Mutating a nanobody against a UPF0033 domain

The target was a UPF0033 domain-containing protein from Sphingomonadaceae, possibly one domain of a longer chain: MVSGVVRIDARGMRCPWPAVRLAKALRGGATSVTVIADDPQAPTELASVATAANAKMEIVLDEVYPTFVVTLR

The starting binder was a 117-residue nanobody (VHH): QVQLQESGGGLVQPGGSLRLSCAASGSTSGIDYMGWYRQAPGKQRELVAAIKTGGSPNYADSVKGRFTISRDNAKNTVYLQMNSLKPEDTAVYYCTALDTKRFRYYWGQGTQVTVSS

The two are predicted to dock like this:
């Protein structure tokens, strides 16, 4: 599988789809995944996926949209 | 946990101005990011402007120079001053807030802005 950095634009997606996309990327071998999401439940569900994968999630506010950066340990 | 109350929408002629307000109440200590999205009929919602604690405001290209976002931290309130309004600015405007400690993204119910002759 291709490893490395994956970006997911999940704006407009309702839960659970942003979290499903994150989980799929991690199963596919991604070591760092950046997700943009705007569903109200997305931060909670993305955090749950990160925890289940033994990964760290950070919220980055440097750009116009908040982003959720999930990194394997 | 957090309630967002928008106000200030309405009907305005092209070239006019409106000021939107959004007050956050409840458990607001973790809110580091507030902003405005808009959604026109049949279109996907889009970010208009946002402001983070201690940071510069950010704007969509389509509104730069016409819209100004500001924040009153003492009132947990964000404002959107909209000048030089155009018919394409017609949309429902939603206030949003992100709680980075609790991982919660809050949205208001929306306020209608209509720019029409």
């Amino acid at each position: 599988m291709v490893s490395g950095v994956v970006r997911i634009d999940a704006r407009g997606m309702r839960c659970p789809w942003p979290a499903v996309r994150l989980a799929k990327a991690l199963r596919g071998g991604a070591t760092s995944v950046t997700v943009i999401a705007d569903d109200p439940q997305a931060p909670t569900e993305l955090a749950s996926v990160a925890t289940a994968a033994n990964a760290k999630m950070e919220i980055v506010l440097d750009e116009v949209y908040p982003t959720f950066v999930v990194t394997l340990r | 946990q957090v309630q967002l109350q928008e106000s200030g929408g309405g009907l305005v002629q092209p070239g006019g101005s409106l000021r939107l307000s959004c007050a956050a109440s409840g458990s607001t200590s973790g809110i580091d990011y507030m902003g405005w999205y808009r959604q026109a009929p049949g279109k996907q919602r889009e970010l208009v402007a946002a402001i983070k604690t201690g940071g510069s405001p950010n704007y969509a290209d389509s509104v730069k120079g016409r819209f100004t976002i500001s924040r009153d931290n003492a009132k947990n309130t964000v404002y959107l001053q909209m000048n030089s309004l155009k018919p394409e600015d017609t949309a429902v405007y939603y206030c949003t807030a992100l709680d980075t400690k609790r991982f919660r993204y809050y949205w208001g119910q929306g306020t209608q802005v209509t720019v029409s002759s």

The site spanned the target's loop from Asp38 to Pro40, a helix bearing Pro43 and Thr44, a strand bearing Met57 and Ile59, and the loop from Leu61 to Pro66. The nanobody laid CDR3 against the first three elements, while CDR1, CDR2 and part of the framework met the last. Residues are numbered sequentially along each chain, not by an antibody convention.

Nothing was measured: all structures and effects on binding were computed. Each variant was made from, and compared with, the current lead, initially the starting design.

1. Tyr105→Leu, in CDR3, came out behind in the prediction. The tyrosine had rested against the target's Asp38, Pro40 and Pro43, whereas the leucine variant could not be placed with confidence. Aromatic faces pack well on proline rings, and a smaller, branched side chain probably made a poor substitute.

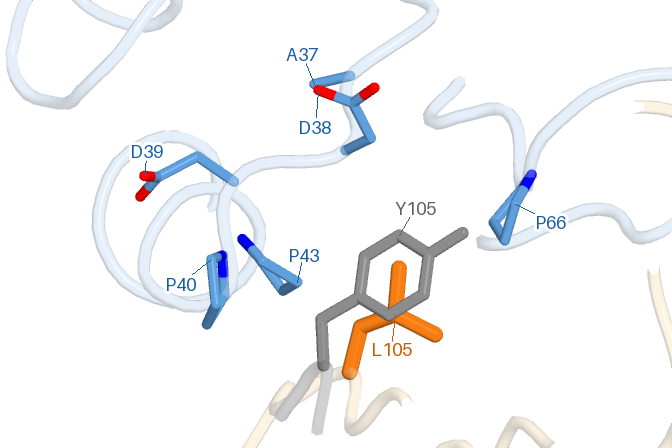
Tyr105→Leu near the target's Asp38, Pro40 and Pro43, with the old side chain gray, the new one orange and target residues blue. In every panel, a dashed line is a polar contact in that particular model; the text counts only contacts that most of the models share.

2. Asp32→Ala + Tyr33→Leu + Asn58→Arg raised predicted affinity and became the current lead. In CDR1, residue 32 still only grazed the target's Leu61, while Leu33 kept the packing on Leu61 and Pro66 but gave up the tyrosine's hydrogen bond to the Val64 backbone. In CDR2, Arg58 stayed against target Val64 and added a hydrogen bond to the Asp62 backbone. The framework also gained contacts, Arg45 forming a salt bridge with target Asp39 and Trp107 packing on Pro40. No single mutation could be credited.

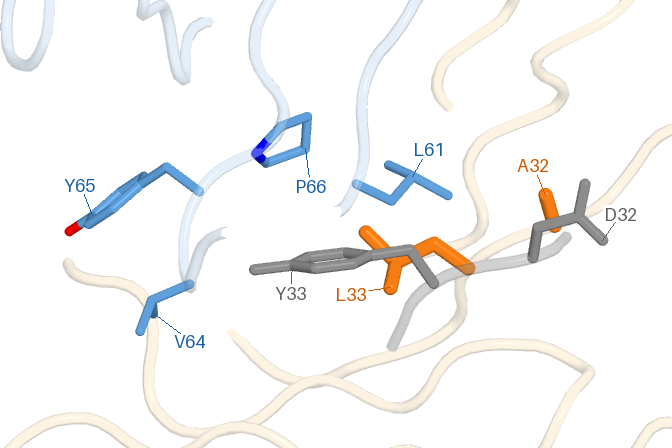
Tyr33→Leu and Asp32→Ala with the target's Leu61, Val64 and Pro66.

3. With Leu98→Pro, in CDR3, computed binding went down sharply. Leucine had lain against the target's nonpolar Ile59 and Pro66, and without it no reliable pose emerged. Proline has less reach and restricts the backbone, so it may have both loosened this packing and distorted the loop.

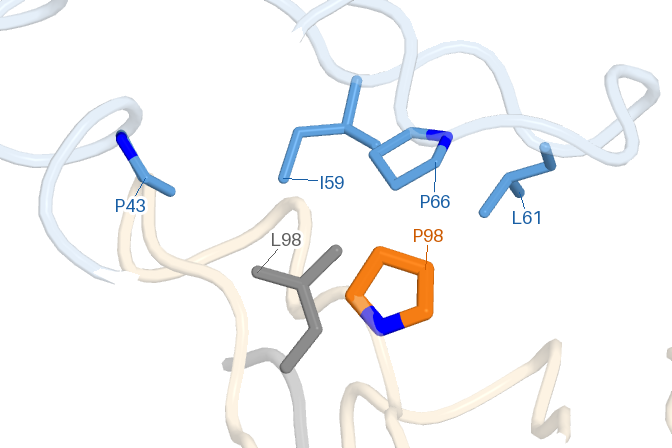
Leu98→Pro beside the target's Ile59, Leu61 and Pro66.

4. Arg58→Trp + Tyr59→Phe + Phe103→Ile was expected to hurt. Trp58 still covered target Val64 but lacked the hydrogen bond to Asp62, and binder residue 59 lost its faint touch on Val64. In CDR3, Ile103 kept the target's Met57 and Ile59 but let go of Pro43, Thr44 and Ala47. Leaving the helix was a plausible cause, though not an isolated one, and new binder contacts with Glu63 and Val64 did not compensate.

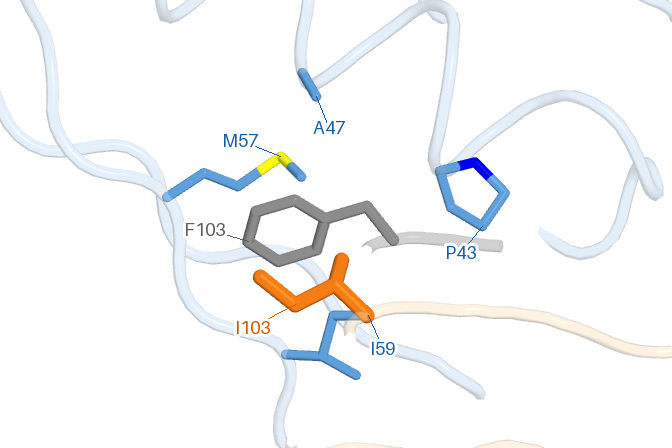
Phe103→Ile among the target's Pro43, Ala47, Met57 and Ile59.

5. Predicted affinity fell steeply with Lys52→Met + Arg58→Ser + Tyr105→Phe. In the lead, Lys52 of CDR2 had packed on target Leu61, Arg58 had engaged Asp62 and Val64, and Tyr105 had covered Pro40 and Pro43. The variant removed two positive charges facing an acidic loop, along with the tyrosine hydroxyl, but its pose was too uncertain to show which loss mattered.

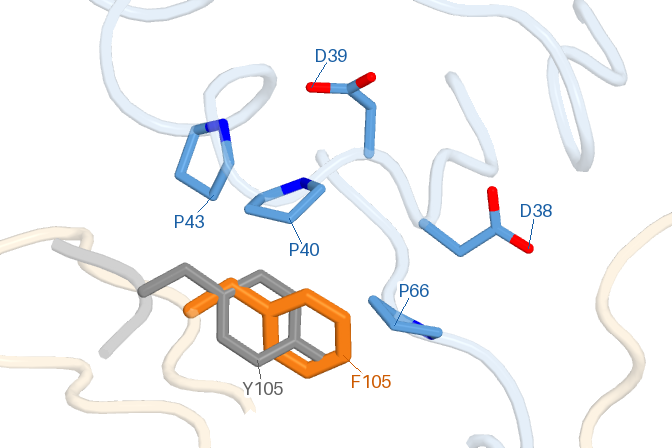
Tyr105→Phe near the target's Asp38, Pro40 and Pro43.

6. Arg58→Asn, a return to the starting residue, left computed binding about level. Asparagine also packed on target Val64, and it bonded to the backbone of Glu63 instead of Asp62. Either polar side chain apparently served, suggesting that arginine was not essential to the gain in variant 2. The salt bridge from binder Arg45 to Asp39 disappeared at no evident cost, and the lead kept Arg58.

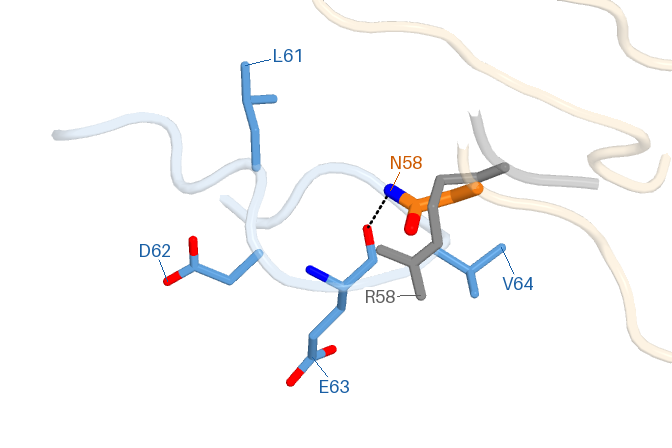
Arg58→Asn against the target's Asp62, Glu63 and Val64.

7. Leu98→Tyr came out far behind in the prediction. The leucine's contacts with target Ile59 and Pro66 gave way to a complex with no dependable arrangement. A large ring with a polar tip may have been hard to accommodate here. Together with the proline result, this suggested a requirement for leucine's particular size and shape.

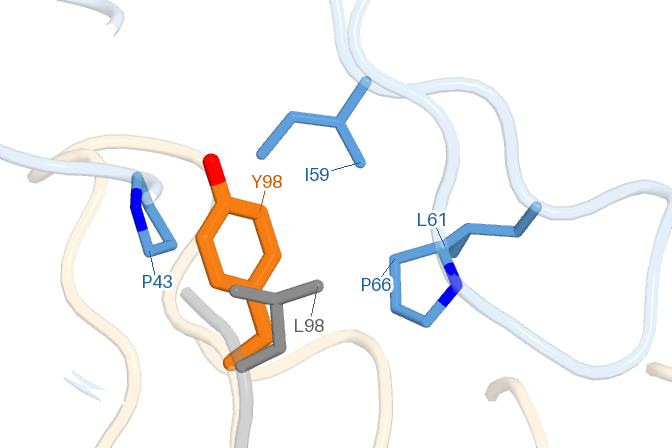
Leu98→Tyr, laid onto the earlier design's pose, with the target's Ile59, Leu61 and Pro66.

8. Leu33→Phe made no appreciable difference to predicted affinity. The ring packed on the target's Leu61 and Pro66 just as leucine had, so this patch seemed to accept either hydrophobic shape. Binder Lys52 gained a salt bridge to Asp62 while Arg45 lost its bridge to Asp39. Leu33 was retained.

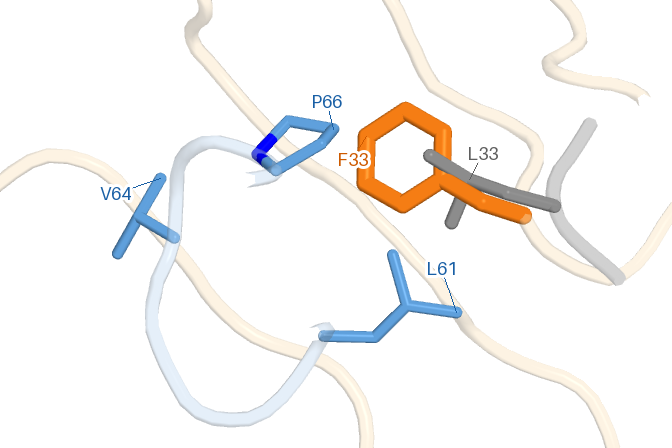
Leu33→Phe against the target's Leu61, Val64 and Pro66.

9. Tyr105→Arg was expected to hurt badly. The ring that had covered target Pro40 and Pro43 was gone, and the binder found no convincing placement. Although Asp38 and Asp39 lay nearby, a flexible, positively charged chain apparently could not stand in for a broad aromatic surface.

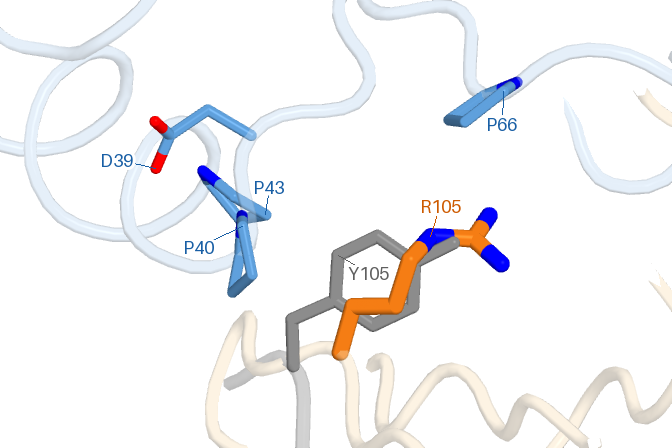
Tyr105→Arg near the target's Asp39, Pro40 and Pro43.

10. Computed binding went up with Phe103→Pro, which became the current lead. Proline gave up the target's Met57 but kept Pro43, Ala47, Ile59 and a backbone hydrogen bond to Thr44. Nearby, binder Tyr105 packed on Asp38 and formed a main-chain hydrogen bond with Pro40, and Trp107 bonded to the Asp38 backbone. The compact residue may have let CDR3 settle more favorably, outweighing the contacts that Leu33, Arg45 and Leu98 lost with target Leu61, Asp39 and Ile59, respectively.

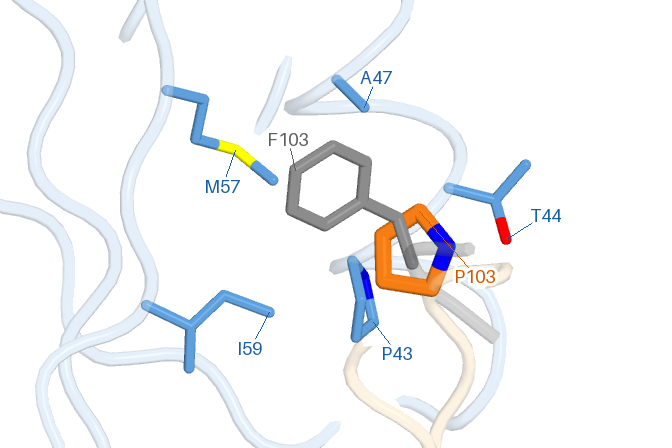
Phe103→Pro among the target's Pro43, Thr44, Ala47, Met57 and Ile59.

11. Leu98→Phe + Thr100→Asn + Arg104→Val, all in CDR3, sent predicted affinity far down. Phe98 spread beyond target Pro66 to Pro43, Ile59, Leu61 and Phe68, Asn100 still met Ile59, and residue 104 remained marginal. Meanwhile the hydrogen bonds from binder Tyr105 and Trp107 to the target backbone vanished. The bulkier ring may have displaced the loop, although the other mutations could share the blame. Wider packing at one position was no guarantee of a better design.

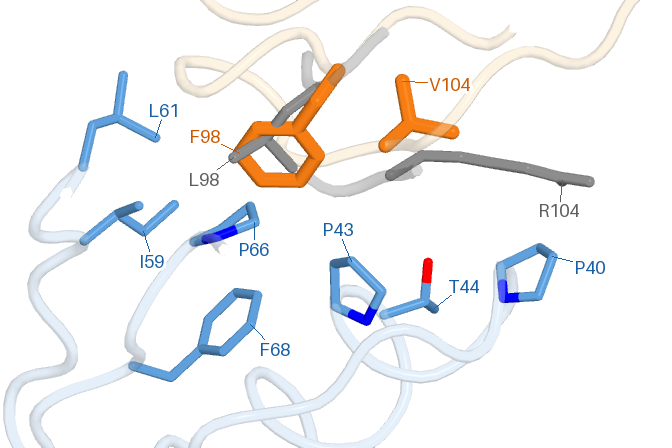
Leu98→Phe and Arg104→Val with the target's Pro43, Ile59, Pro66 and Phe68.

12. Leu98→Ile + Pro103→Arg + Tyr105→Phe finished well behind in the prediction. The original residues had held target Pro66, the helix and the Asp38–Pro40 loop, respectively, and the variant yielded no trustworthy pose. A long, charged arginine seemed ill suited to the mostly nonpolar surface around Ala47 and Ile59, but the three effects could not be separated.

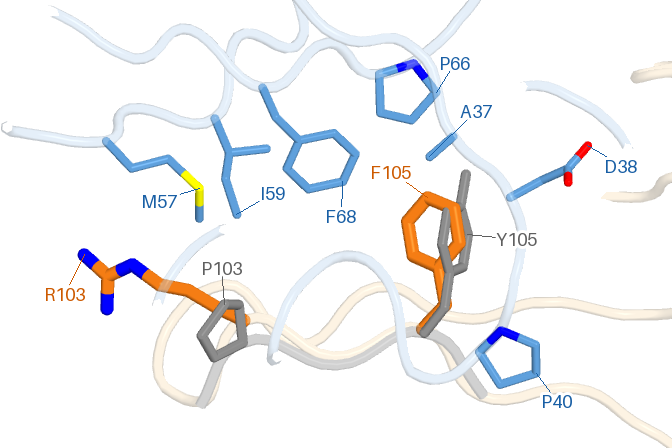
Tyr105→Phe and Pro103→Arg, laid onto the earlier design's pose, with the target's Asp38, Pro40, Met57 and Ile59.

13. Pro103→Ala lowered computed binding greatly. Alanine still touched target Pro43 and even added a main-chain hydrogen bond with Thr44, but it no longer reached Ala47 or Ile59. Binder Tyr105 and Trp107 also lost their hydrogen bonds to the target backbone. Smallness alone therefore did not explain proline's advantage; a methyl group probably filled too little of the space between helix and strand.

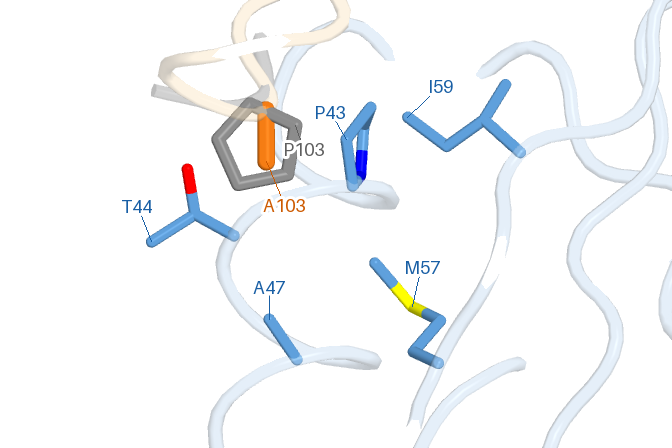
Pro103→Ala with the target's Pro43, Thr44, Ala47 and Ile59.

14. Tyr105→Trp was expected to help and took over as the current lead. The indole kept target Asp38 and Pro43 and, while losing Pro40, extended to Pro66 and Phe68. Binder Leu33 and Leu98 regained Leu61 and Ile59. Hydrogen bonds from binder residues 103, 105 and 107 were lost, and Arg45 approached the like-charged target Arg14, so broader nonpolar packing was the likeliest source of the gain.

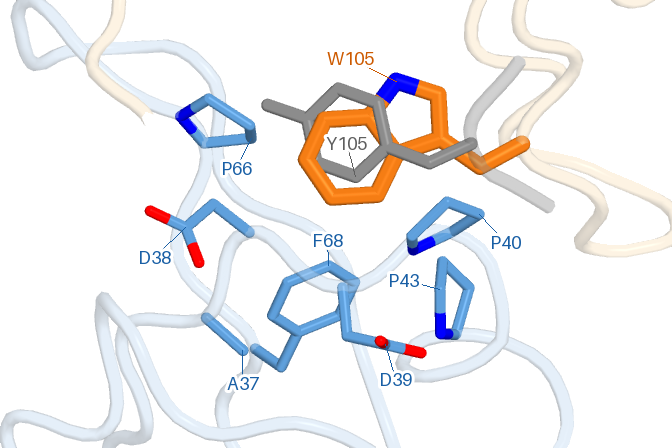
Tyr105→Trp among the target's Asp38, Pro40, Pro43, Pro66 and Phe68.

15. Predicted affinity rose with Pro103→Asn, and this variant became the current lead. Asparagine kept the target's Pro43 and Ala47, traded Ile59 for Met57, and restored the backbone hydrogen bond to Thr44. Binder Arg45 also formed a salt bridge with Asp38. Proline's rigidity was evidently dispensable, at least alongside Trp105, and a modest side chain that still reached Ala47 seemed sufficient.

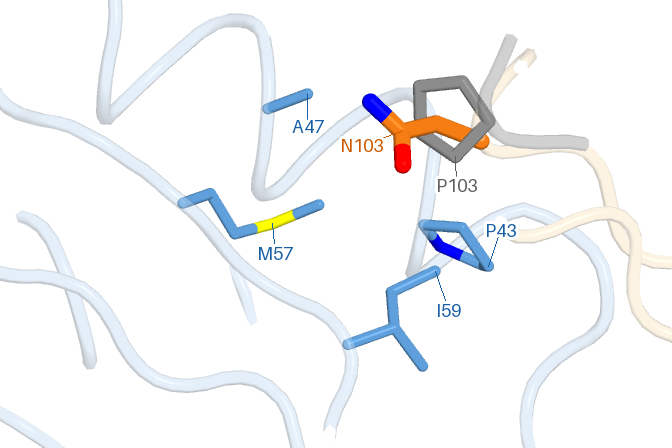
Pro103→Asn among the target's Pro43, Ala47, Met57 and Ile59.

16. For Arg58→Leu + Leu98→Tyr + Thr100→Ala, computed binding went far down. Arg58 had bonded to the backbone of target Leu61 and Glu63, which a leucine side chain cannot do, and Leu98 and Thr100 had both packed on Ile59. The new complex could not be modelled with confidence. Tyr98 had been very damaging alone in variant 7 and might have sufficed here, leaving the other mutations unjudged.

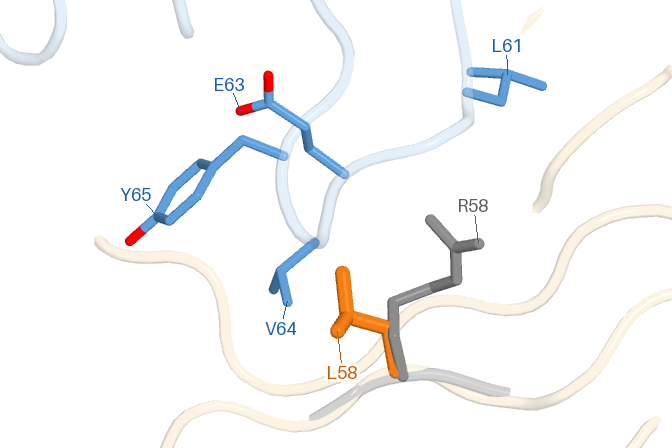
Arg58→Leu, laid onto the earlier design's pose, with the target's Leu61, Glu63 and Val64.

17. Trp105→Tyr, another reversion, came out far behind in the prediction. In the lead, tryptophan spanned the target's Ala37, Asp38, Pro40, Pro43, Pro66 and Phe68, whereas tyrosine held only Pro40 and Pro43. This supported the inference that the larger ring helped by bridging separate parts of the site. The penalty exceeded the gain in variant 14, perhaps because Asn103 made the design more reliant on tryptophan.

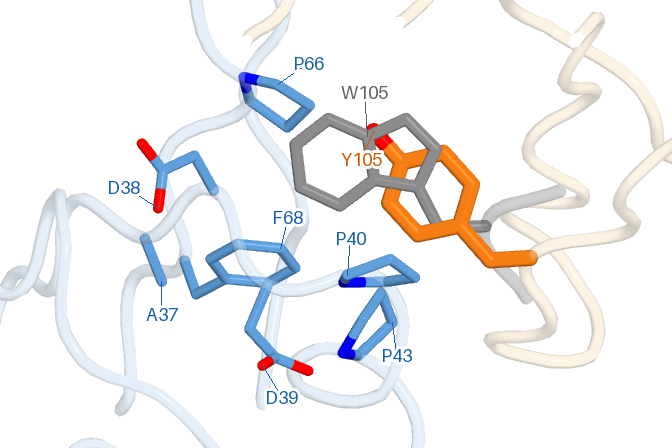
Trp105→Tyr with the target's Ala37, Asp38, Pro40, Pro43, Pro66 and Phe68.

18. Gly54→Asp, in CDR2, was expected neither to help nor to hurt. Neither residue made a lasting contact with the target, so the added charge presumably faced solvent. The mutation was not carried forward.

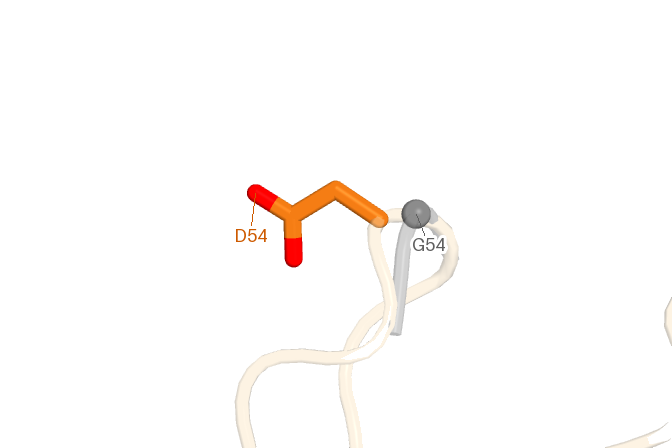
Gly54→Asp, with no target residue close enough to be drawn.

19. With Ala32→Gly, predicted affinity stayed about the same. Both residues only brushed target Leu61, so the methyl group probably contributed little. The salt bridge between binder Arg45 and target Asp38 dropped out without a clear penalty, and the lead kept Ala32.

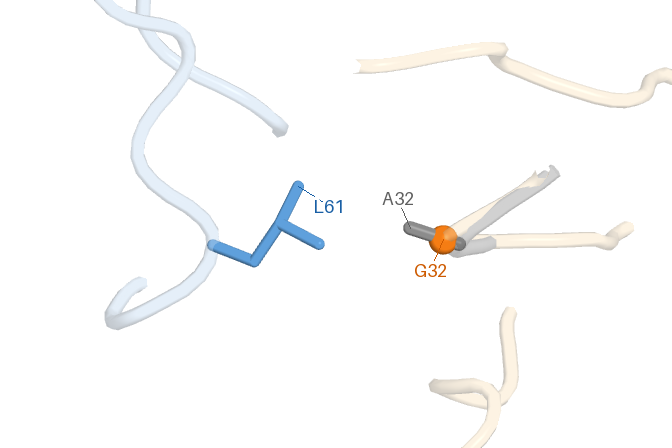
Ala32→Gly beside the target's Leu61.

The best design was variant 15, which differed from the start by Asp32→Ala + Tyr33→Leu + Asn58→Arg + Phe103→Asn + Tyr105→Trp. It came out far ahead of the starting nanobody in the prediction, with a confidently modelled interface.

Its sequence was: QVQLQESGGGLVQPGGSLRLSCAASGSTSGIALMGWYRQAPGKQRELVAAIKTGGSPRYADSVKGRFTISRDNAKNTVYLQMNSLKPEDTAVYYCTALDTKRNRWYWGQGTQVTVSS

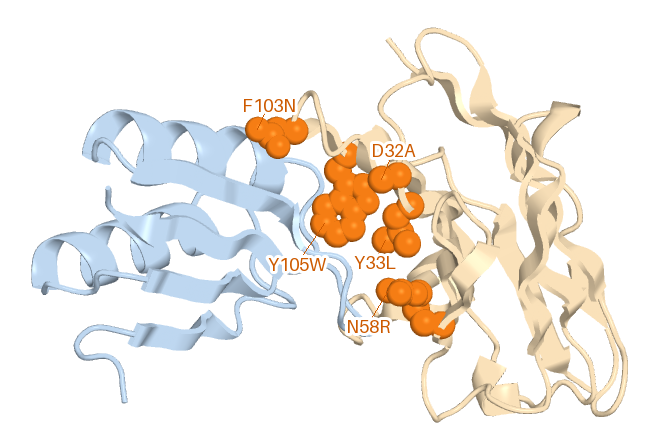
The whole final complex, with the target pale blue, the binder pale orange and side chains that differ from the start as orange spheres.

Against this target, the predictions favored a closely fitted CDR3. Binder position 105 did best with tryptophan, whose broad ring joined the target's Asp38 loop and Pro43 to Pro66 and Phe68; leucine and arginine fared worse even than tyrosine. Position 98 favored leucine against target Ile59 and Pro66, and every variant that replaced it fell far behind. Position 103 favored a compact residue, asparagine or proline, that still reached target Pro43 and Ala47, with alanine apparently too small.

The surrounding positions were more forgiving. Binder position 33 accepted leucine or phenylalanine over target Leu61 and Pro66, and position 58 accepted arginine or asparagine, each able to pack on Val64 and bond to the neighboring backbone. Positions 32 and 54 tolerated the changes tried. The predictions argued against proline or tyrosine at 98, against shrinking the ring at 105, and against giving up CDR3 packing in pursuit of hydrogen bonds or salt bridges, which often came and went with little computed effect.